A minibinder for the enamine deaminase RidA

The site on RidA, an enamine deaminase from Alphaproteobacteria, posed a problem of mixed chemistry. Its helices carried leucines among glutamates and an arginine, while an adjoining loop offered methionine, proline, isoleucine and backbone polar groups. A binder had to cover the nonpolar surface without stranding the charges and hydrogen-bonding groups around it.

Target sequence: MKRTEETILKIHNPHTIAPPVAFYSQGIEVPAGARTLHIAGVLGVMPEGTMPIGFEAQHLQIWLNVIEILKSADMDVSDLVRLNVFSLDPSDVFMVSEGRQRFLNGHKPVSTYLAIKGLARPEFLVEMDAVAVKVD

Starting binder, 93 residues: SPVSRAVVRLALRLDDHFGLETRDLSRFVNVATHLEVGKKPLPASVYEGAENDDVTAEETLDQLRELADDPALSDKTREAARVLVERAEERAQ

Predicted structure:
Amino acid sequence: MKRTEETILKIHNPHTIAPPVAFYSQGIEVPAGARTLHIAGVLGVMPEGTMPIGFEAQHLQIWLNVIEILKSADMDVSDLVRLNVFSLDPSDVFMVSEGRQRFLNGHKPVSTYLAIKGLARPEFLVEMDAVAVKVD
Amino acid sequence: SPVSRAVVRLALRLDDHFGLETRDLSRFVNVATHLEVGKKPLPASVYEGAENDDVTAEETLDQLRELADDPALSDKTREAARVLVERAEERAQ
């Protein structure tokens, strides 16, 4: 069942390659005239500048921060077209998938997850950047 | 961390059932993870609830009340939990 938020974006999941293995779209085409919001790497930092302990808590705070950034541009999660998620342990991918299912309400942006060697500081366990688009 | 997972999943269920303010959820998660990770375990019901997809609103609130009343937890963790209990009870009206 499609989410109630309408999308005018064209999704490309060609049958000539393997289907997606998780909750994402393989390609999303953005029409001319869409306004674009580029979201920089977001960390799980609280509004007052502290960071919660552990992957799960940082990951939750990242989503809350992304939602606030979207809101500031008069957008919501249905306007996300691309997510990039970076963490330190490949097993985090299961919790990354849970976050997408919870916060995207069935919406499937194109997506990359990587387990990487490190983030800018040792206490950072996860970081996410994104692109959103909206045709007004 | 089992504590961080349990705290986050409790916060998410509270939000699902009651629609709480982002600020209150974030504060609770931040305080609890800072003060309780690496300490004594949380109440067993909180861990059991973290692994159960069918926890009701009333059960979720009871798990939060257990945190608010647990003398093994820090004062700040109990107070942050108590604030969320109050917010959830207001929304349930």
């Amino acid at each position: 069942m499609k989410r109630t938020e309408e999308t005018i974006l064209k999704i490309h999941n060609p049958h000539t390659i393997a289907p997606p293995v998780a909750f994402y779209s393989q390609g999303i085409e953005v029409p001319a005239g869409a306004r674009t919001l580029h979201i920089a790497g977001v960390l799980g930092v609280m509004p007052e500048g502290t960071m919660p302990i552990g992957f799960e808590a940082q990951h939750l705070q990242i989503w809350l921060n992304v939602i606030e950034i979207l809101k500031s541009a008069d957008m919501d999660v249905s306007d996300l077209v691309r997510l990039n998620v970076f963490s330190l342990d490949p097993s985090d991918v299961f919790m990354v998938s849970e976050g997408r299912q919870r916060f995207l309400n069935g919406h499937k942006p194109v997506s990359t997850y990587l387990a990487i060697k490190g983030l800018a500081r040792p206490e950072f366990l996860v970081e996410m950047d994104a692109v959103a688009v909206k045709v007004d | 961390s089992p504590v961080s997972r349990a705290v986050v999943r409790l916060a998410l269920r509270l939000d699902d059932h009651f629609g709480l303010e982002t600020r209150d959820l974030s504060r609770f998660v931040n305080v609890a993870t800072h003060l309780e990770v690496g300490k004594k375990p949380l109440p067993a019901s909180v861990y059991e609830g973290a692994e159960n997809d069918d926890v009701t609103a009333e059960e979720t609130l009871d798990q939060l009340r257990e945190l608010a009343d647990d003398p093994a937890l820090s004062d700040k963790t109990r107070e942050a939990a108590r604030v969320l209990v109050e917010r959830a009870e207001e929304r349930a009206q």

At the start, binder helix 1 ran past target E56, L60, E98 and R102, and helix 2 reached from target L64 to the loop spanning M46 to I53. Below, target residues are marked as such, all others are the binder's, and the parent is the best design at that point. All structures and outcomes were computed by a prediction model, not measured, and real binding may differ.

1. Incorporating R5Y/V8N was predicted to reduce affinity sharply. In the parent, R5 lay against target E56, and V8 sat on target E56, A57 and L60. The mutant could not be placed reliably. A polar amide on that largely nonpolar patch was a plausible cause, though the loss of a positive charge beside a glutamate could also have mattered.

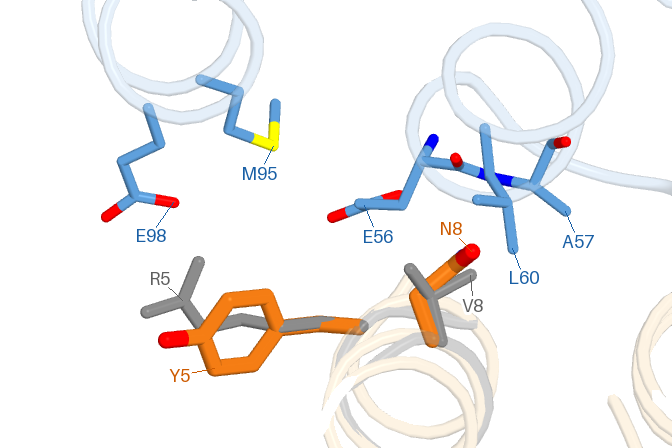
R5Y/V8N laid onto the parent's pose near target E56, A57, L60 and E98, with old side chains gray, new ones orange and target residues blue. In every panel, a dashed line is a polar contact in that particular model; only those that persist from model to model count as bonds in the text.

2. V8L/S26M: a far worse binder in the prediction. S26 had rested on target M46 and hydrogen-bonded to target Q61, while V8 covered target A57 and L60. No dependable binding arrangement emerged. Both substitutions added nonpolar bulk where the chains already met, which suggested crowding at one position or both.

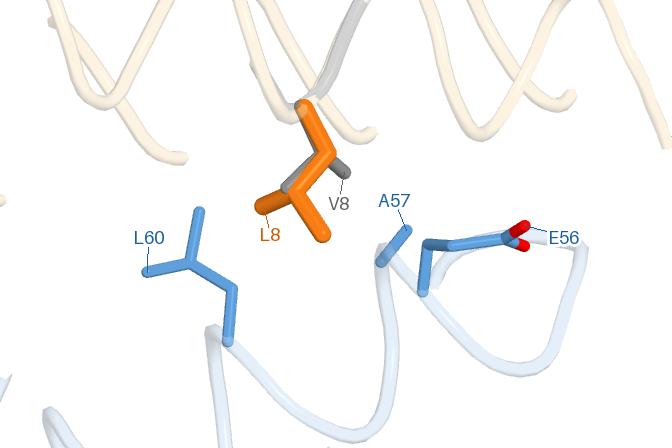
V8L overlaid on the parent's pose, with target E56, A57 and L60.

3. Grafting R9K/L12Q onto the parent greatly loosened its modelled grip on the target. R9 had formed a salt bridge with target E98, and L12 had packed against target L60 and R102. The mutant's placement was uncertain. Lysine kept the charge, so the polar glutamine at position 12 seemed the likelier culprit, but neither substitution was tested alone.

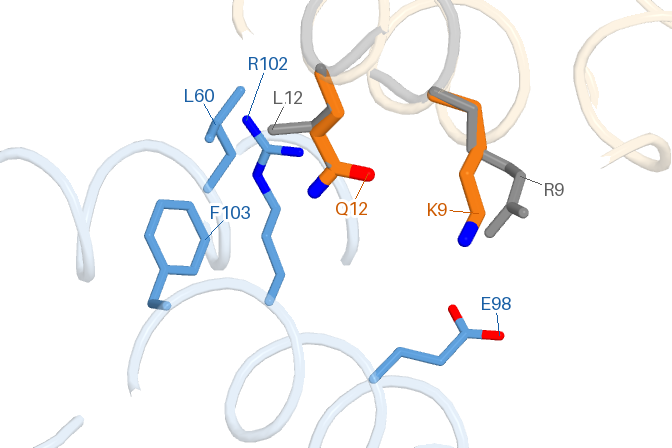
R9K/L12Q set on the parent's pose, with target L60, E98, R102 and F103.

4. Mutant S26G/T77A versus the parent: predicted far better. Glycine gave up the serine's hydrogen bond to target Q61 and only grazed target M46, Q61 and L64. Position 77, in helix 5, made no lasting contact before or after. Elsewhere, the S1 backbone gained a hydrogen bond to target E56, while S4 met target G54 and traded its bond to the backbone of target I53 for one to that of target E56. Removing a side chain may have let the helices settle more favorably, although T77A could have contributed. This mutant became the parent.

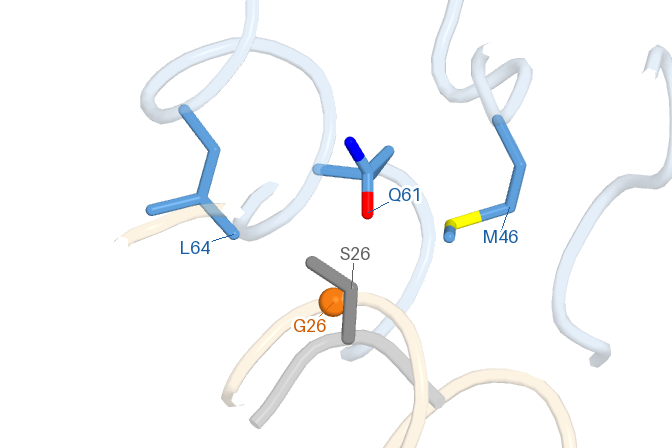
S26G beside target M46, Q61 and L64.

5. Per the model, T33G/H34Y probably impaired recognition of the target severely. T33 and H34 had hydrogen-bonded to the backbones of target I53 and M51, respectively, and both leaned on target I53. The mutant had no trustworthy pose. Glycine removed the hydroxyl and tends to weaken helices, and the longer tyrosine was unlikely to reproduce the histidine's bond.

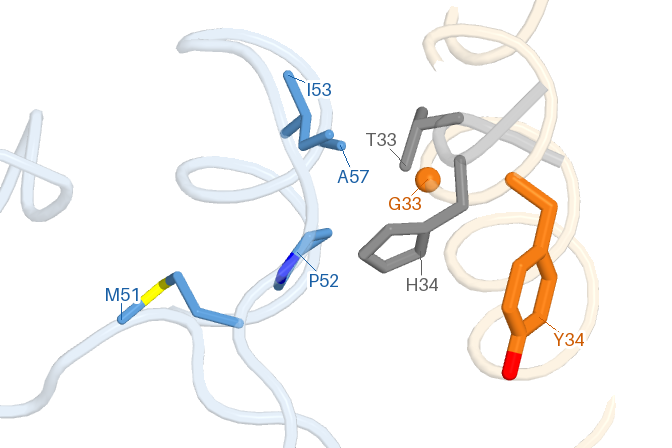
T33G/H34Y with target M51, P52, I53 and A57.

6. Here S4V/E36Q was examined, and computed binding was diminished by it. S4 had hydrogen-bonded to target E56 and to the backbones of target E56 and A57. Valine merely brushed that region, and the bond from S1 to target E56 disappeared. Q36 lost the glutamate's faint contact with target I53. The lost bonds suggested that the serine hydroxyl suited the start of this target helix, where backbone groups need partners.

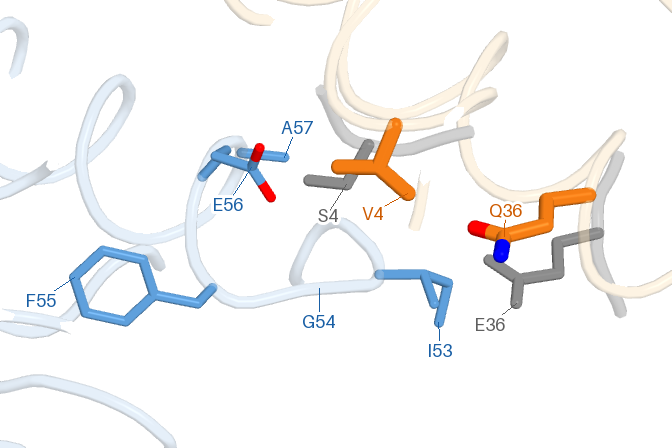
S4V/E36Q with target I53, G54, F55, E56 and A57.

7. Incorporating D15N/N30F was expected to reduce affinity. N15 lost the aspartate's salt bridge to target R102 and scarcely reached target F103. F30 spread over target M46, T50, M51 and P52 but lacked the asparagine's hydrogen bond to target T50. R9 gained a salt bridge to target E98 while nearing the like charge of target R102, L12 reached target F103, and S1 and S4 lost bonds to target E56. The added contacts apparently did not repay the polar losses.

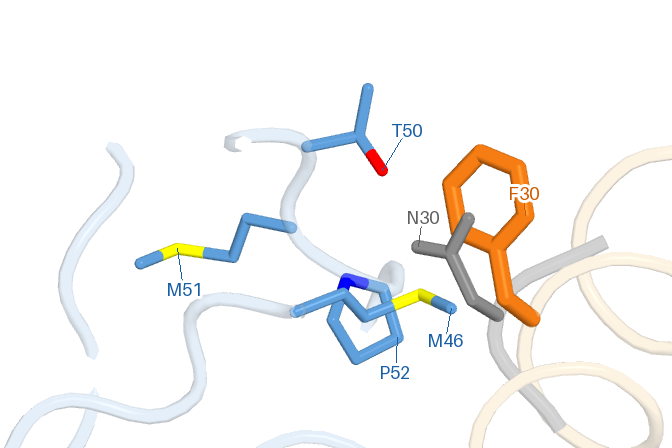
N30F with target M46, T50, M51 and P52.

8. S4W/T33I: a much poorer binder, as modelled. Both original residues had offered hydroxyls to the target backbone, S4 at target E56 and A57 and T33 at target I53. The model found no convincing way to dock the mutant. Neither replacement had a hydroxyl, and tryptophan was probably too large for the serine's place.

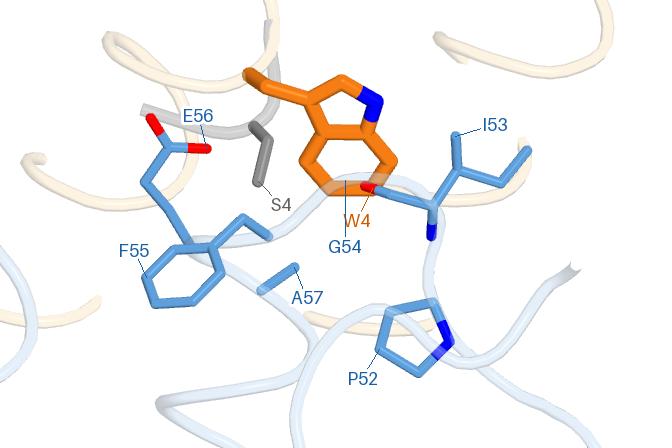
S4W laid onto the parent's pose, with target residues P52 through A57.

9. Grafting L25F/E36W onto the parent loosened its predicted grip by a wide margin. L25 had only skimmed target L64, whereas F25 packed against target L60 and L64, and R5 gained a salt bridge to target E98. W36 lost the light contact of E36 with target I53. These contacts did not explain so large a decline.

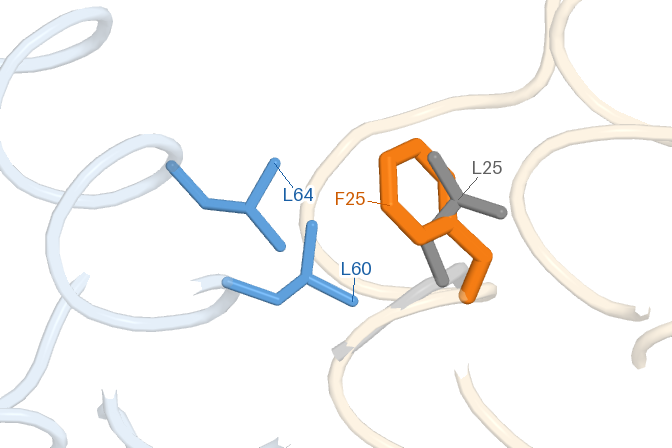
L25F beside target L60 and L64.

10. Mutant S4L/R5K versus the parent: predicted far worse. Both parent residues had touched target E56, and the mutant yielded no reliable complex. Lysine preserved the charge at position 5, but leucine replaced a small hydrogen-bonding group with a larger hydrocarbon. That fitted the earlier results at position 4 without excluding a cost from R5K.

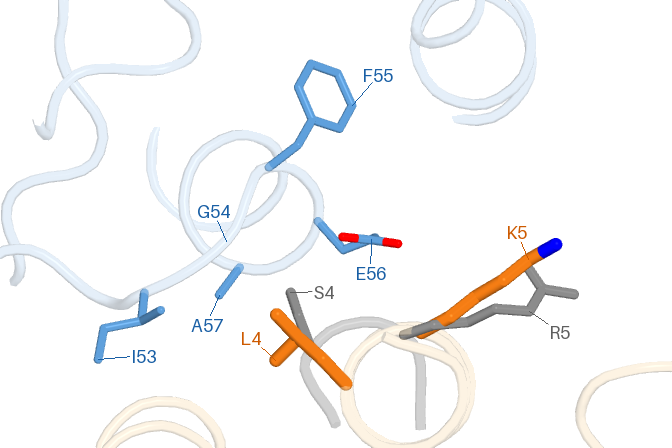
S4L/R5K with target residues I53 through A57.

11. Per the model, S4K/R27K probably impaired recognition to a large degree. R27 had formed a salt bridge with target E48, and the mutant's pose was too uncertain to show whether lysine kept it. K4 might have seemed a match for target E56, but its long side chain presumably could not make the serine's close bonds to the target backbone.

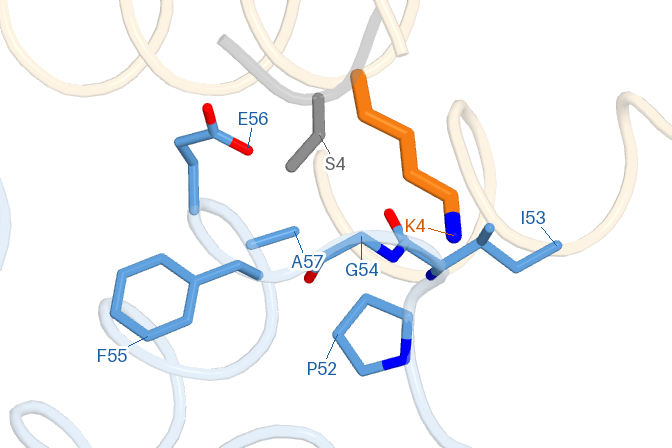
S4K overlaid on the parent's pose, with target residues P52 through A57.

12. Here V8Y/T33W was examined, and modelled binding was greatly diminished by it. Large aromatic groups replaced the valine on target A57 and L60 and the threonine bonded to the backbone of target I53. No credible placement remained. Crowding seemed likely at either position, and every mutant that had altered V8 or removed the hydroxyl at position 33 had fared badly.

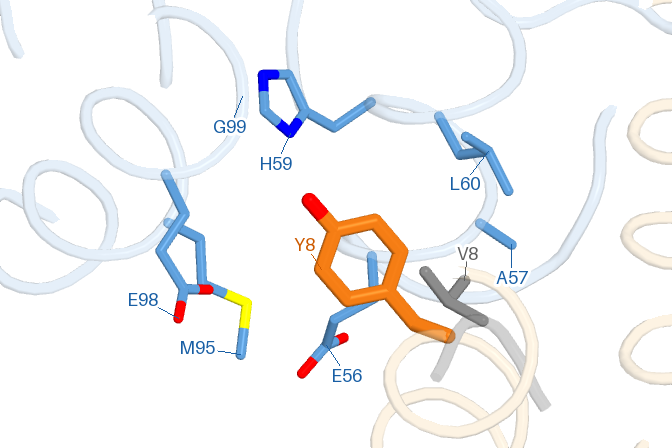
V8Y among target E56, A57, H59, L60, M95 and E98.

13. Incorporating R23L/T33S was predicted to boost affinity. R23 had made no steady contact, whereas L23 lay against target P47. S33 kept the threonine's packing and backbone hydrogen bond at target I53 and also met target P52, while S4 regained its bond to the backbone of target I53. Unlike glycine, isoleucine and tryptophan, serine retained the hydroxyl, which may be why position 33 accepted it. The gain could have come from either substitution, and both were carried forward.

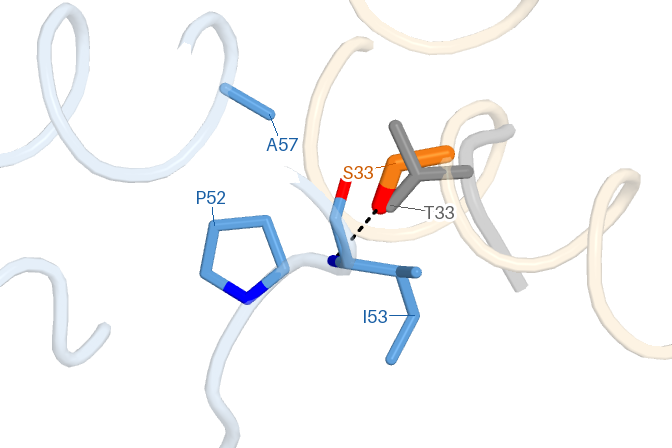
T33S with target P52, I53 and A57.

14. H34Q/K76A: no appreciable change in predicted binding. Q34 reproduced the histidine's hydrogen bond to the backbone of target M51 and its packing against target I53, plausibly because the two side chains place a donor at a similar reach. Position 76 stayed out of steady contact. The parent was retained.

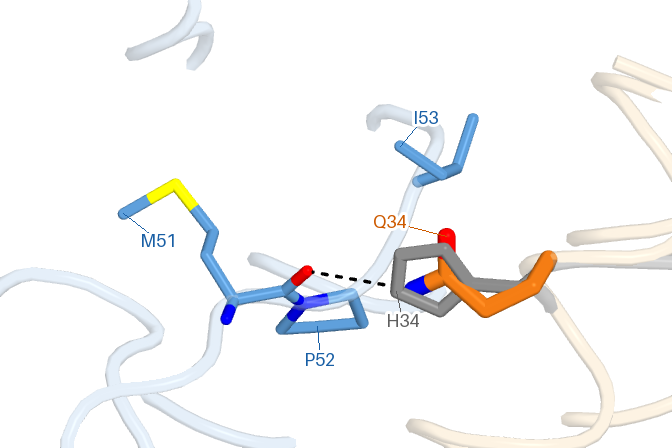
H34Q with target M51, P52 and I53.

15. Grafting H17Y/V85I onto the parent improved its computed grip on the target. Neither position 17 in helix 1 nor position 85 in helix 5 engaged the target consistently, before or after, but L25 now packed against target L64. An adjustment within the binder's own fold was possible, though the contacts did not establish a cause. This mutant became the parent.

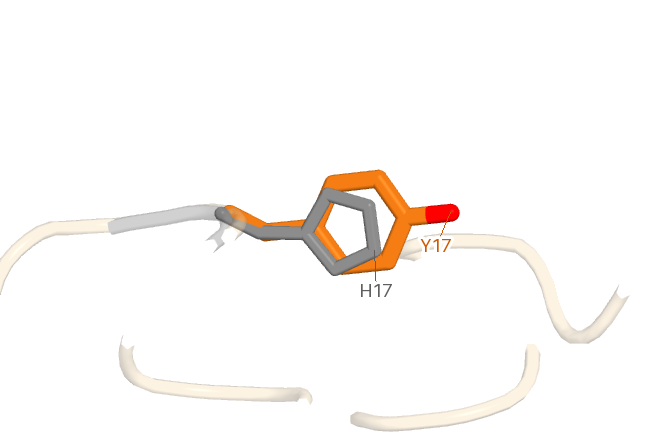
H17Y, with no target residue near enough to be drawn.

16. Mutant V37K/D75P versus the parent: predicted far worse. V37 had rested on target I53, and lysine made no lasting contact. S1 and S4 lost hydrogen bonds to target E56, although R5 gained a salt bridge there and L25 reached target L60 and F103. Losing nonpolar cover for target I53 was a likely cost, but proline could also have disturbed helix 5, away from the interface.

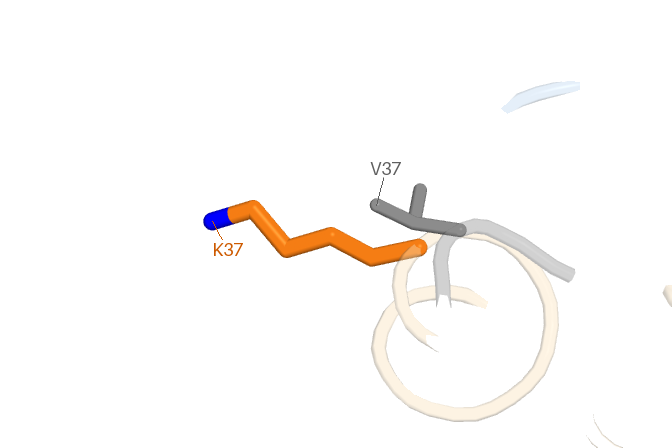
V37K with the parent laid onto the mutant's pose and no target residue within drawing range.

17. Per the model, P2E/V37K probably impaired recognition heavily. K37 again lost the valine's contact with target I53, and position 2 had no steady partner in either form. The binder shifted, bringing L25 onto target F103 and V29 onto target M46 and P52, while S1 and S4 again lost bonds to target E56. The same losses with a different companion substitution pointed to V37K, though it was never tested alone. The parent was kept.

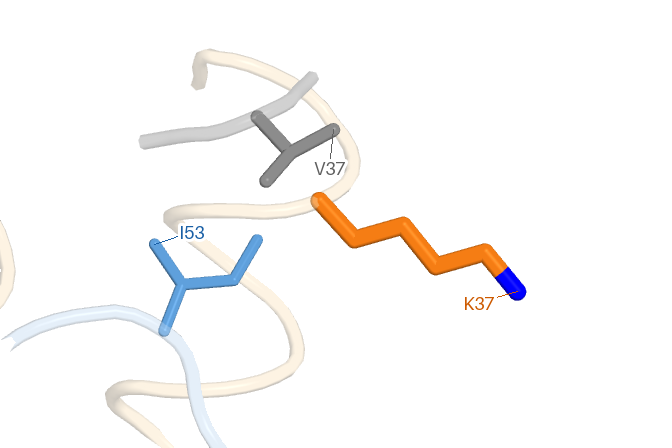
V37K with target I53.

The best design was mutant 15, which carried H17Y/R23L/S26G/T33S/T77A/V85I. It was predicted to bind far better than the starting design, and its interface was modelled with confidence.

Final sequence: SPVSRAVVRLALRLDDYFGLETLDLGRFVNVASHLEVGKKPLPASVYEGAENDDVTAEETLDQLRELADDPALSDKAREAARVLIERAEERAQ

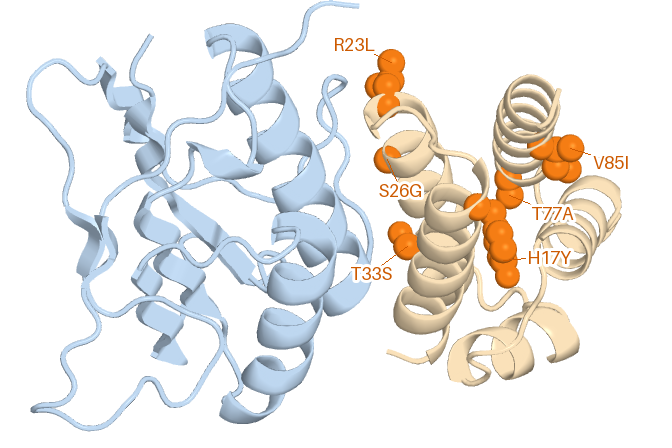
The whole final complex, with the target pale blue, the binder pale orange and side chains that differ from the start as orange spheres.

Along helix 1, the predictions favored a small hydrogen-bonding residue followed by a nonpolar patch bordered by charges. S4 bonded to the backbones of target I53, E56 and A57, with S1 also holding target E56. V8 and L12 covered target L60, R9 paired with target E98, and the acidic D15 and D16 paired with target R102.

Along helix 2, they favored glycine at position 26 and modest side chains around it, with T22 and L25 on target L64 and V29 on target A57 and L60. The target loop was best met by residues that could both pack and hydrogen-bond: N30 for target T50, serine or threonine at position 33 for the backbone of target I53, and histidine or glutamine at position 34 for the backbone of target M51. The nonpolar V37 completed the cover of target I53.

Because substitutions came in pairs, the preferences of single positions remained inferences. Within that limit, the predictions favored avoiding larger residues at position 4, bulkier or polar ones at position 8, loss of the hydroxyl at position 33 and lysine at position 37. They also favored compact side chains with their hydrogen bonds intact over new aromatic bulk at the interface, even where that bulk added contact.